Editing a minibinder against the phosphocarrier protein HPr

The binder covers a mostly helical patch on HPr from Eubacteriales, where nonpolar side chains lie alongside a few polar and positively charged ones. It is a 93-residue minibinder that meets this surface with its first two helices. None of these binders was made or assayed, so all structures and outcomes are predictions.

Target sequence: MKQFSYTIKAAHGIHAIPAALLAQEANKYDSFISIIKSSIETDMARPVKVMAMSIKQGDTVTIHIEGEDEDLAAMELEAFFRRWL

Starting binder: SEKPTRQIERILPRIGNIYLNYLKDNAGDPAGALERARGYFDELTRRVQYMVEVVMLAEKAGPGLQRRYDELLDRLIDETNAYVDKVDRALSQ

Structure prediction before any mutation:
């Protein structure tokens, strides 16, 4: 199991475009990947559900990764957040 | 059933692909390219956000309103797919 937390810097938070890109990235891995805000856990491969979390600039989220390729997935997702969010 | 959320979720990869392909096609000045396309991407975002809000309302609604929400979501999905087609054509030239 891998986890990391990230505080959103993007002005518009996780809206439709980042939600779509996160789902694409999550689908590259065999691991189960979820995003957690305020104890609400959502499958990152479900972008409509992620949008419904209403994640805004300044929110801290936790990414949970569990599976065979969890080390690679965690590294790539953390880079994704730093690049886009 | 999660049918409406799944239908919306089929639109989102199309939007993601348009966005990434547009950046790839404009790798020499991606910031300028995004500014030129800002109206398209803002409108796509607004349309999907509204559909998600309608889904959330539909989930709270009683069974007597489900058909009305389904009909609204069907129309919004069709209109949004048409707008995605328009943006795809506009940004692929």

Each design is compared with its parent, the best design so far.

1. With p.Val48Phe + p.Gln49Tyr in helix 2, the design ranks far lower. In the parent, binder Val48 rests against target Ala16 and Met51, and binder Gln49 grazes that methionine. The variant has no reliable placement on HPr. Two aromatic rings may crowd the site, but their effects cannot be separated.

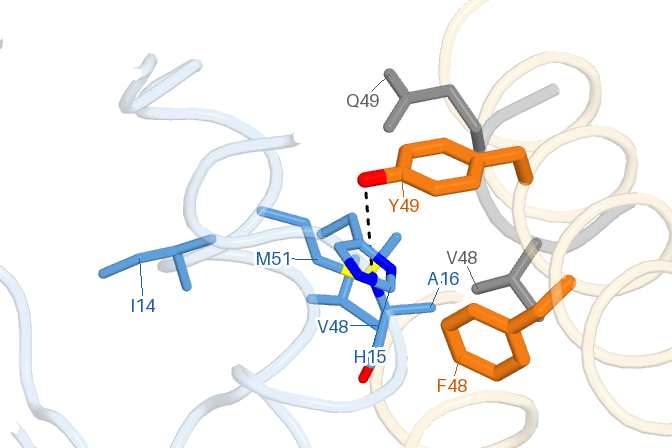
The p.Val48Phe + p.Gln49Tyr edits near target His15, Ala16 and Met51, with old side chains gray, new ones orange and target residues blue. Throughout, dashed lines are the polar contacts of just the one model drawn; only those that persist from model to model count as bonds in the text.

2. The helix 1 pair p.Glu2Asn + p.Tyr19Glu underperforms badly in silico. The parent's Glu2 forms a salt bridge with target Arg46, while its Tyr19 covers target Ile17 and Leu21. No dependable complex emerges, and both removing a charge pair and bringing a carboxylate to nonpolar residues could contribute.

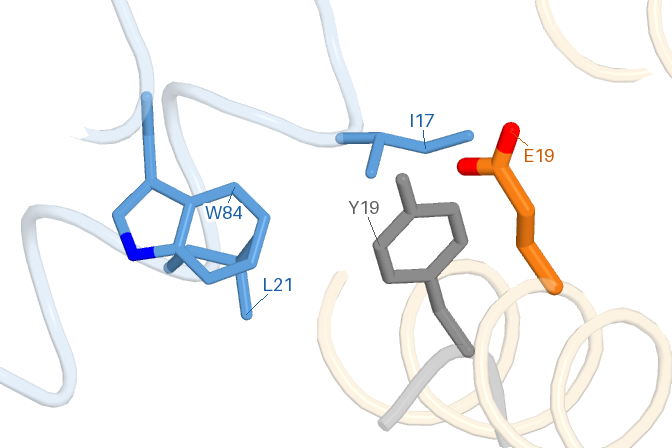
The p.Tyr19Glu edit with target Ile17, Leu21 and Trp84.

3. For p.Arg6His + p.Leu12Tyr + p.Tyr19Thr in helix 1, the predicted effect is strongly negative. Binder position 6 loses its like-charge contact with target Arg46. Binder Tyr12 keeps the leucine's contacts with target Ala20 and Pro47 but trades Ala16 for Ala19, Val48 and Met51, while binder Thr19 still reaches target Ile17 and Leu21. Elsewhere, binder Thr45 gains a hydrogen bond to target His15, and binder Glu9 loses one to the backbone of target Val48. No single edit can be blamed for this rearrangement.

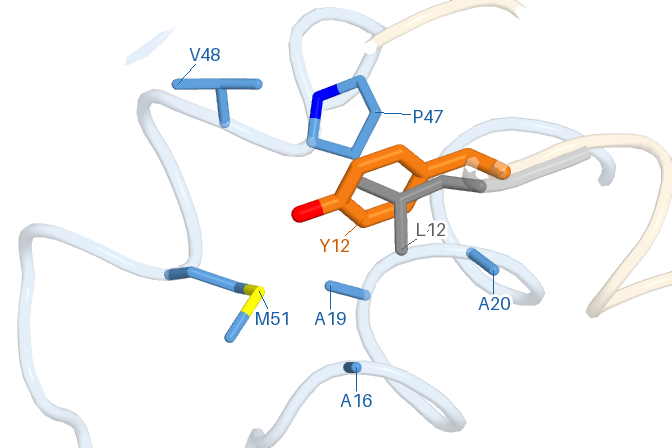
The p.Leu12Tyr edit among target Ala16, Ala19, Ala20, Pro47, Val48 and Met51.

4. The helix 1 charge reversal p.Glu9Lys is far inferior by the score. Binder Glu9 lies against target Arg46, Pro47 and Val48, pairing with the arginine and accepting a hydrogen bond from the valine's backbone. Lysine can do neither, and it only brushes the valine, which probably explains the drop.

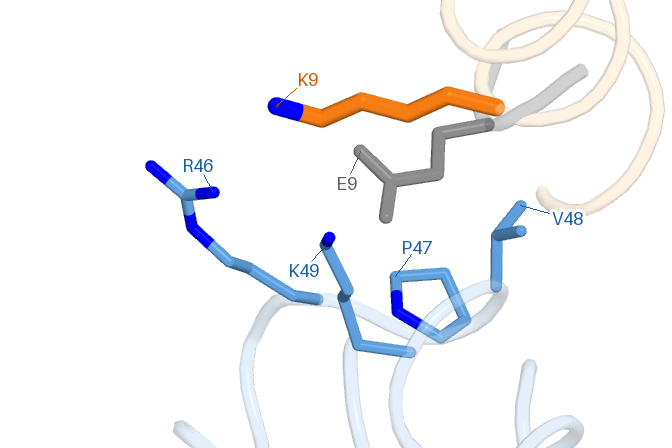
The p.Glu9Lys edit beside target Arg46, Pro47, Val48 and Lys49.

5. At the same position, p.Glu9Ile is predicted to bind much more weakly. Its bound arrangement is uncertain. Since isoleucine is neutral, the result suggests that losing the glutamate's polar interactions is costly even without added charge repulsion.

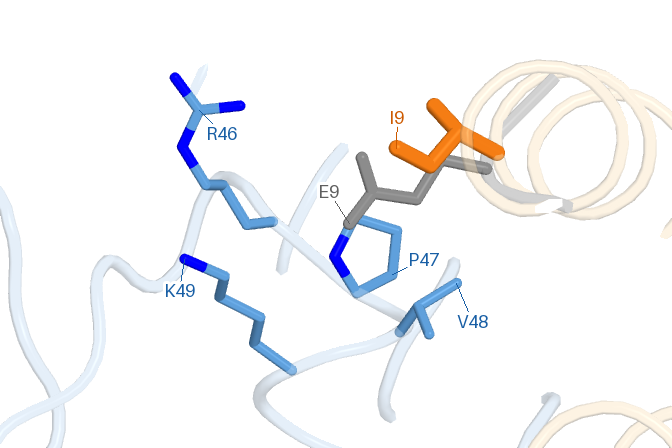
The p.Glu9Ile edit with target Arg46 through Lys49.

6. In helix 2, p.Phe41Met ranks far lower. Both side chains touch target Ile17, so the contacts do not explain the result. The rigid ring might support the binder's own fold better than flexible methionine.

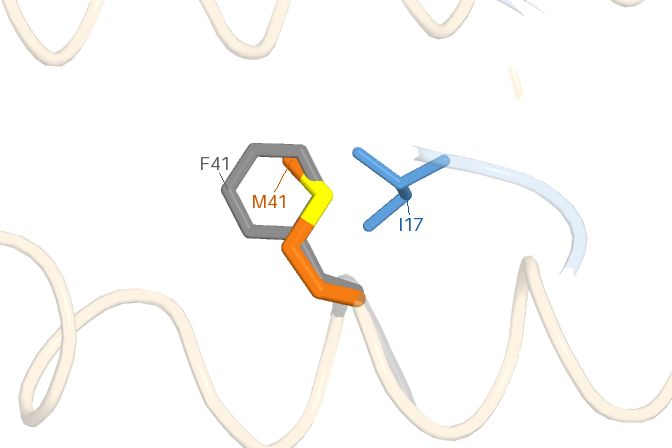
The p.Phe41Met edit next to target Ile17.

7. Combining p.Ile8Tyr + p.Val48Phe + p.Val52Phe across both helices leaves the ranking about level, and the parent stays. Binder position 8 still meets target Val48, and position 52 still meets target Val48, Met51 and Ala52. Binder Phe48 keeps target Met51 but shifts from Ala16 to target Val48. Binder Ile15 gains packing against target Ile17, while binder Thr5, Arg6 and Glu9 lose some of theirs, so gains and losses may cancel.

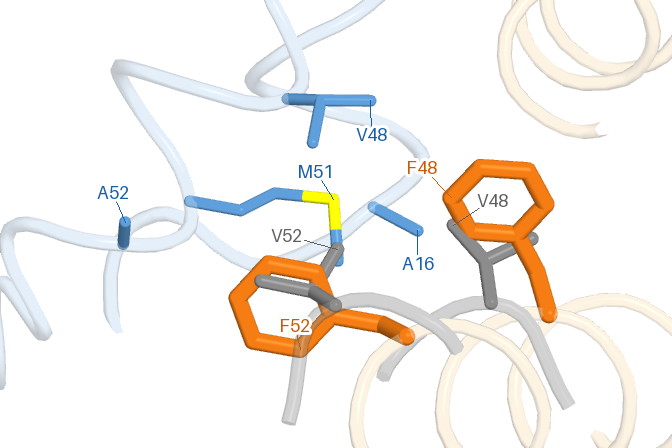
The p.Val48Phe + p.Val52Phe edits with target Ala16, Val48, Met51 and Ala52.

8. The predicted effect of p.Leu12Asp in helix 1 is sharply negative. Binder Leu12 sits against target Ala16, Ala20 and Pro47, whereas the variant cannot be placed with confidence. Those nonpolar side chains probably offer nothing to repay the cost of stripping water from a carboxylate.

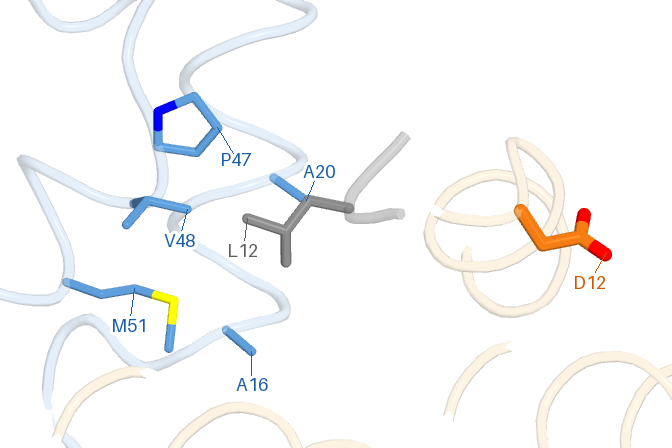
The p.Leu12Asp variant laid onto the parent's pose, near target Ala16, Ala20 and Pro47.

9. With p.Ile8Phe + p.Val48Phe, the binder greatly underperforms in silico. Both rings keep the old partners: target Val48 for position 8, and target Ala16 and Met51 for position 48. Binder Thr5 loses contact with target Val48, but that also happens in design 7. The contacts leave the drop unexplained, and the effect of binder Phe48 may depend on its neighbours.

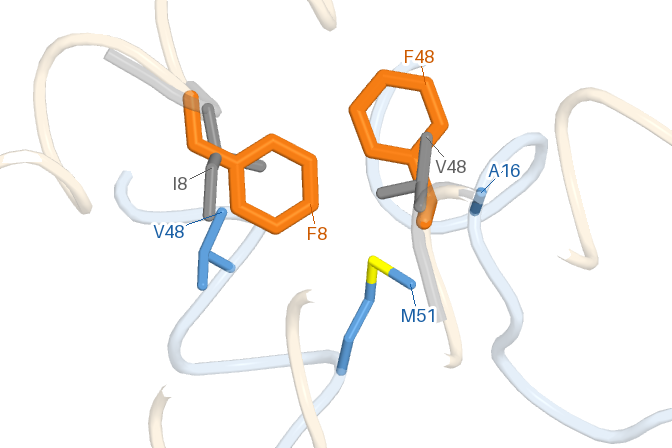
The p.Ile8Phe + p.Val48Phe edits with target Ala16, Val48 and Met51.

10. The helix 2 edit p.Thr45Met is inferior by the score. Either residue contacts target His15, so no lost partner accounts for it. A small polar side chain may simply suit the histidine's surroundings better.

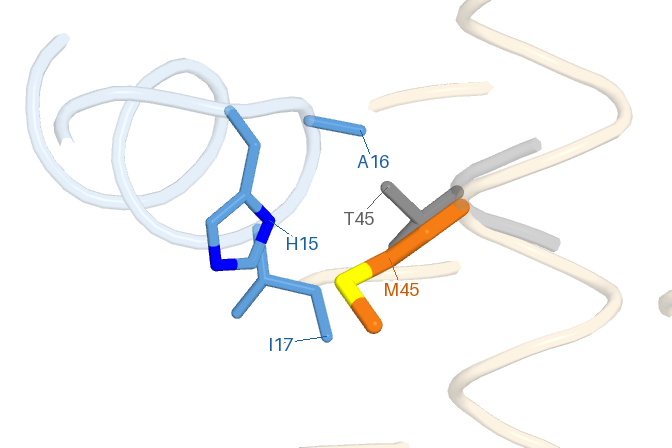
The p.Thr45Met edit beside target His15, Ala16 and Ile17.

11. Together, p.Glu9Asp + p.Tyr19Ala + p.Val52Ser rank far lower. No trustworthy binding geometry is found. Each edit shortens or makes more polar a side chain that the parent uses: position 9 at target Arg46, position 19 at target Ile17 and Leu21, and position 52 at target Val48, Met51 and Ala52. Any of them could contribute.

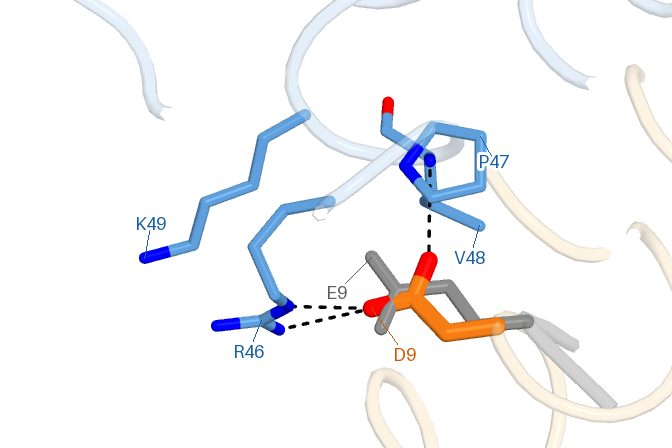
The p.Glu9Asp edit with target Arg46 through Lys49.

12. In helix 1, p.Thr5Ile outperforms the parent in silico and is carried forward. Both residues lie against target Val48. Isoleucine keeps threonine's branched shape but replaces the hydroxyl with hydrocarbon, plausibly a better match for valine.

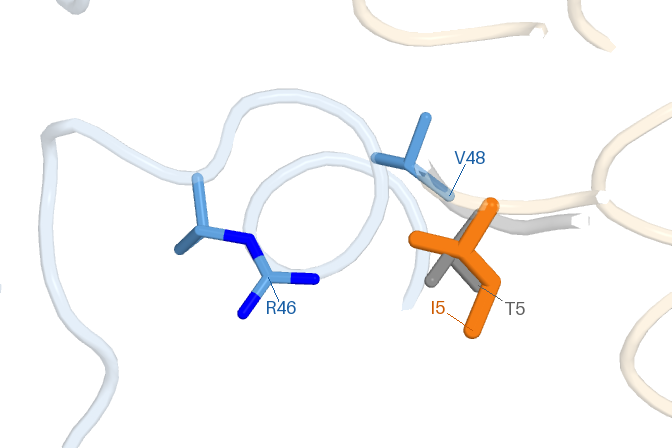
The p.Thr5Ile edit near target Arg46 and Val48.

13. On this new parent, p.Glu9Ala is predicted to bind more weakly. Alanine only skims target Val48, giving up the salt bridge and backbone hydrogen bond. Binder Glu2 also loses its salt bridges to target Arg46 and Lys49. A new contact between binder Leu12 and target Met51 apparently cannot compensate.

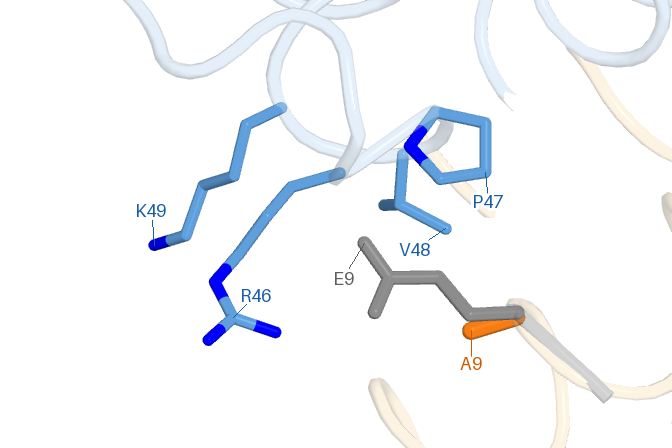
The p.Glu9Ala edit beside target Arg46, Pro47, Val48 and Lys49.

14. For p.Glu2Asp + p.Glu9Ala + p.Ile15Val in helix 1, the predicted effect is negative. The shorter Asp2 no longer engages target Arg46 or Lys49, and Ala9 again lacks the glutamate's polar contacts. Binder position 15 stays at the fringe of target Ile17. Since p.Glu9Ala alone also ranks lower, this says little about the other edits.

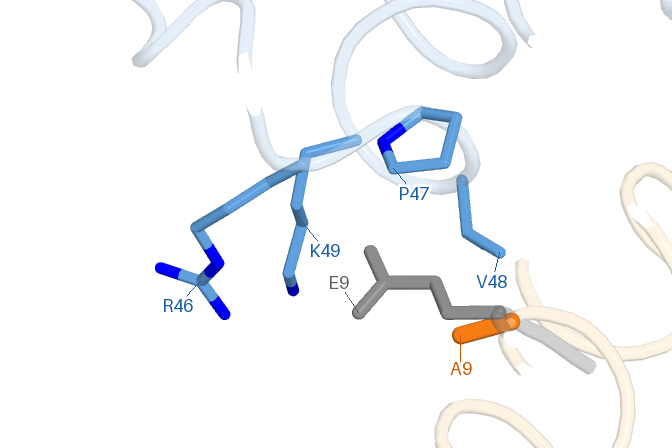
The p.Glu9Ala edit in this combination, with target Arg46 through Lys49.

15. The helix 1 pair p.Ile5Thr + p.Pro13Ala is superior by the score and becomes the parent. Restored Thr5 only grazes target Arg46 and Val48, and binder position 13 remains marginal to target Gln24. Binder Leu12 gains target Met51, while binder Glu2, Phe41 and Val52 lose target Lys49, Ile17 and Val48, respectively. The contacts hardly explain a gain. Because the reversion undoes a favorable edit, replacing proline is the likely cause: alanine can donate the helical backbone hydrogen bond that proline cannot.

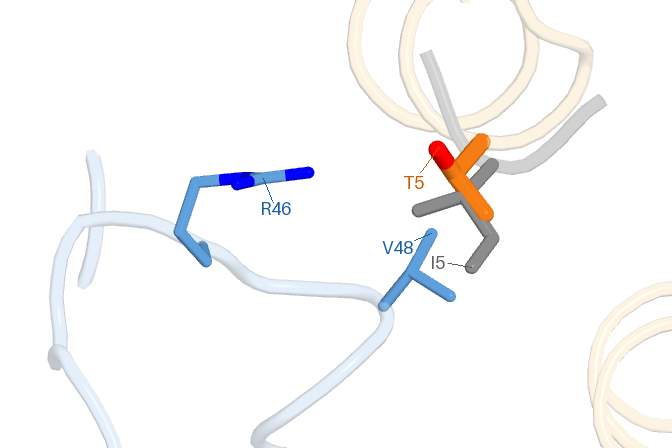
The p.Ile5Thr edit near target Arg46 and Val48.

16. With p.Glu53Asp + p.Val54Ile + p.Lys60Gly in helix 2, the design ranks higher and is kept as the parent. None of these positions holds a lasting target contact, before or after. Elsewhere, binder Gln49 settles against target Met51, and target Val48 regains packing from binder Val52 and the backbone hydrogen bond with binder Glu9. An indirect adjustment of the helices is plausible, though no single edit can be credited.

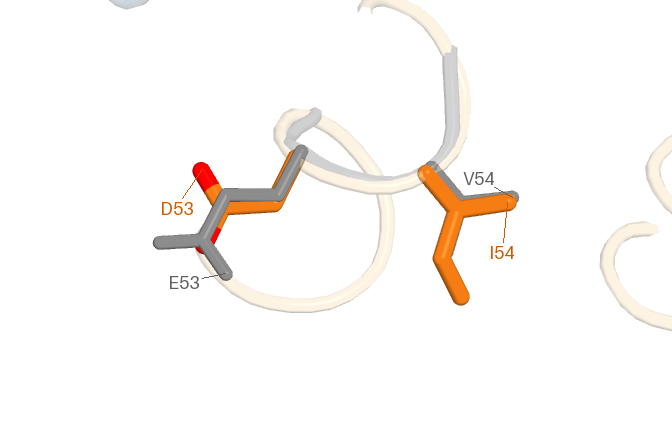
The p.Glu53Asp + p.Val54Ile edits, with no target residue close enough to draw.

17. The helix 1 edit p.Tyr19Gln underperforms heavily in silico. The parent's Tyr19 spans target Ile17, Leu21 and Trp84, whereas glutamine scarcely reaches the first two. Binder Glu9 also loses its hydrogen bond to the target backbone. A broad ring seems to cover this nonpolar patch better than a flexible amide.

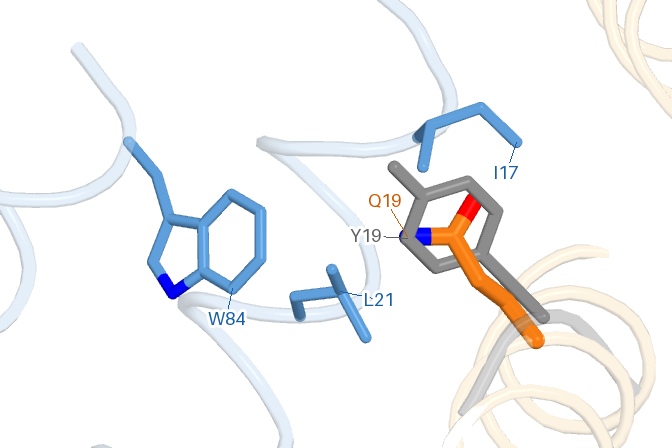
The p.Tyr19Gln edit with target Ile17, Leu21 and Trp84.

The best overall is design 16: SEKPTRQIERILARIGNIYLNYLKDNAGDPAGALERARGYFDELTRRVQYMVDIVMLAEGAGPGLQRRYDELLDRLIDETNAYVDKVDRALSQ

It carries p.Pro13Ala + p.Glu53Asp + p.Val54Ile + p.Lys60Gly relative to the start, ranks far higher, and has a confidently predicted interface.

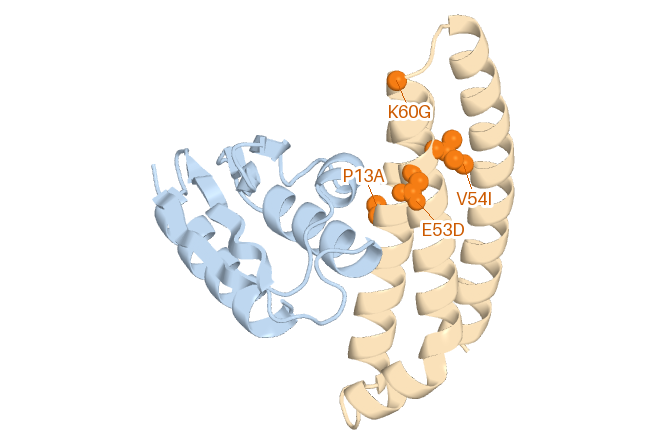
The final complex, with the target pale blue, the binder pale orange and side chains that differ from the start as orange spheres.

Against this target, the predictions favor glutamate at binder position 9, where it engages target Arg46 and the backbone of target Val48. Lysine, isoleucine and alanine each rank lower there. They also favor leucine at binder position 12, against target Ala16, Ala20, Pro47 and Met51, and tyrosine at position 19, over target Ile17, Leu21 and Trp84. In the best design, binder Glu2 adds a salt bridge to target Arg46, and binder Ile8, Val48 and Val52 supply nonpolar packing around target Val48 and Met51. Combinations of aromatic rings at those nonpolar positions are at best neutral.

The predictions argue against aspartate at binder position 12, glutamine at 19, and methionine in place of Phe41 or Thr45. They favor keeping the main contacts intact and refining the helices behind them, probably including the removal of proline from helix 1.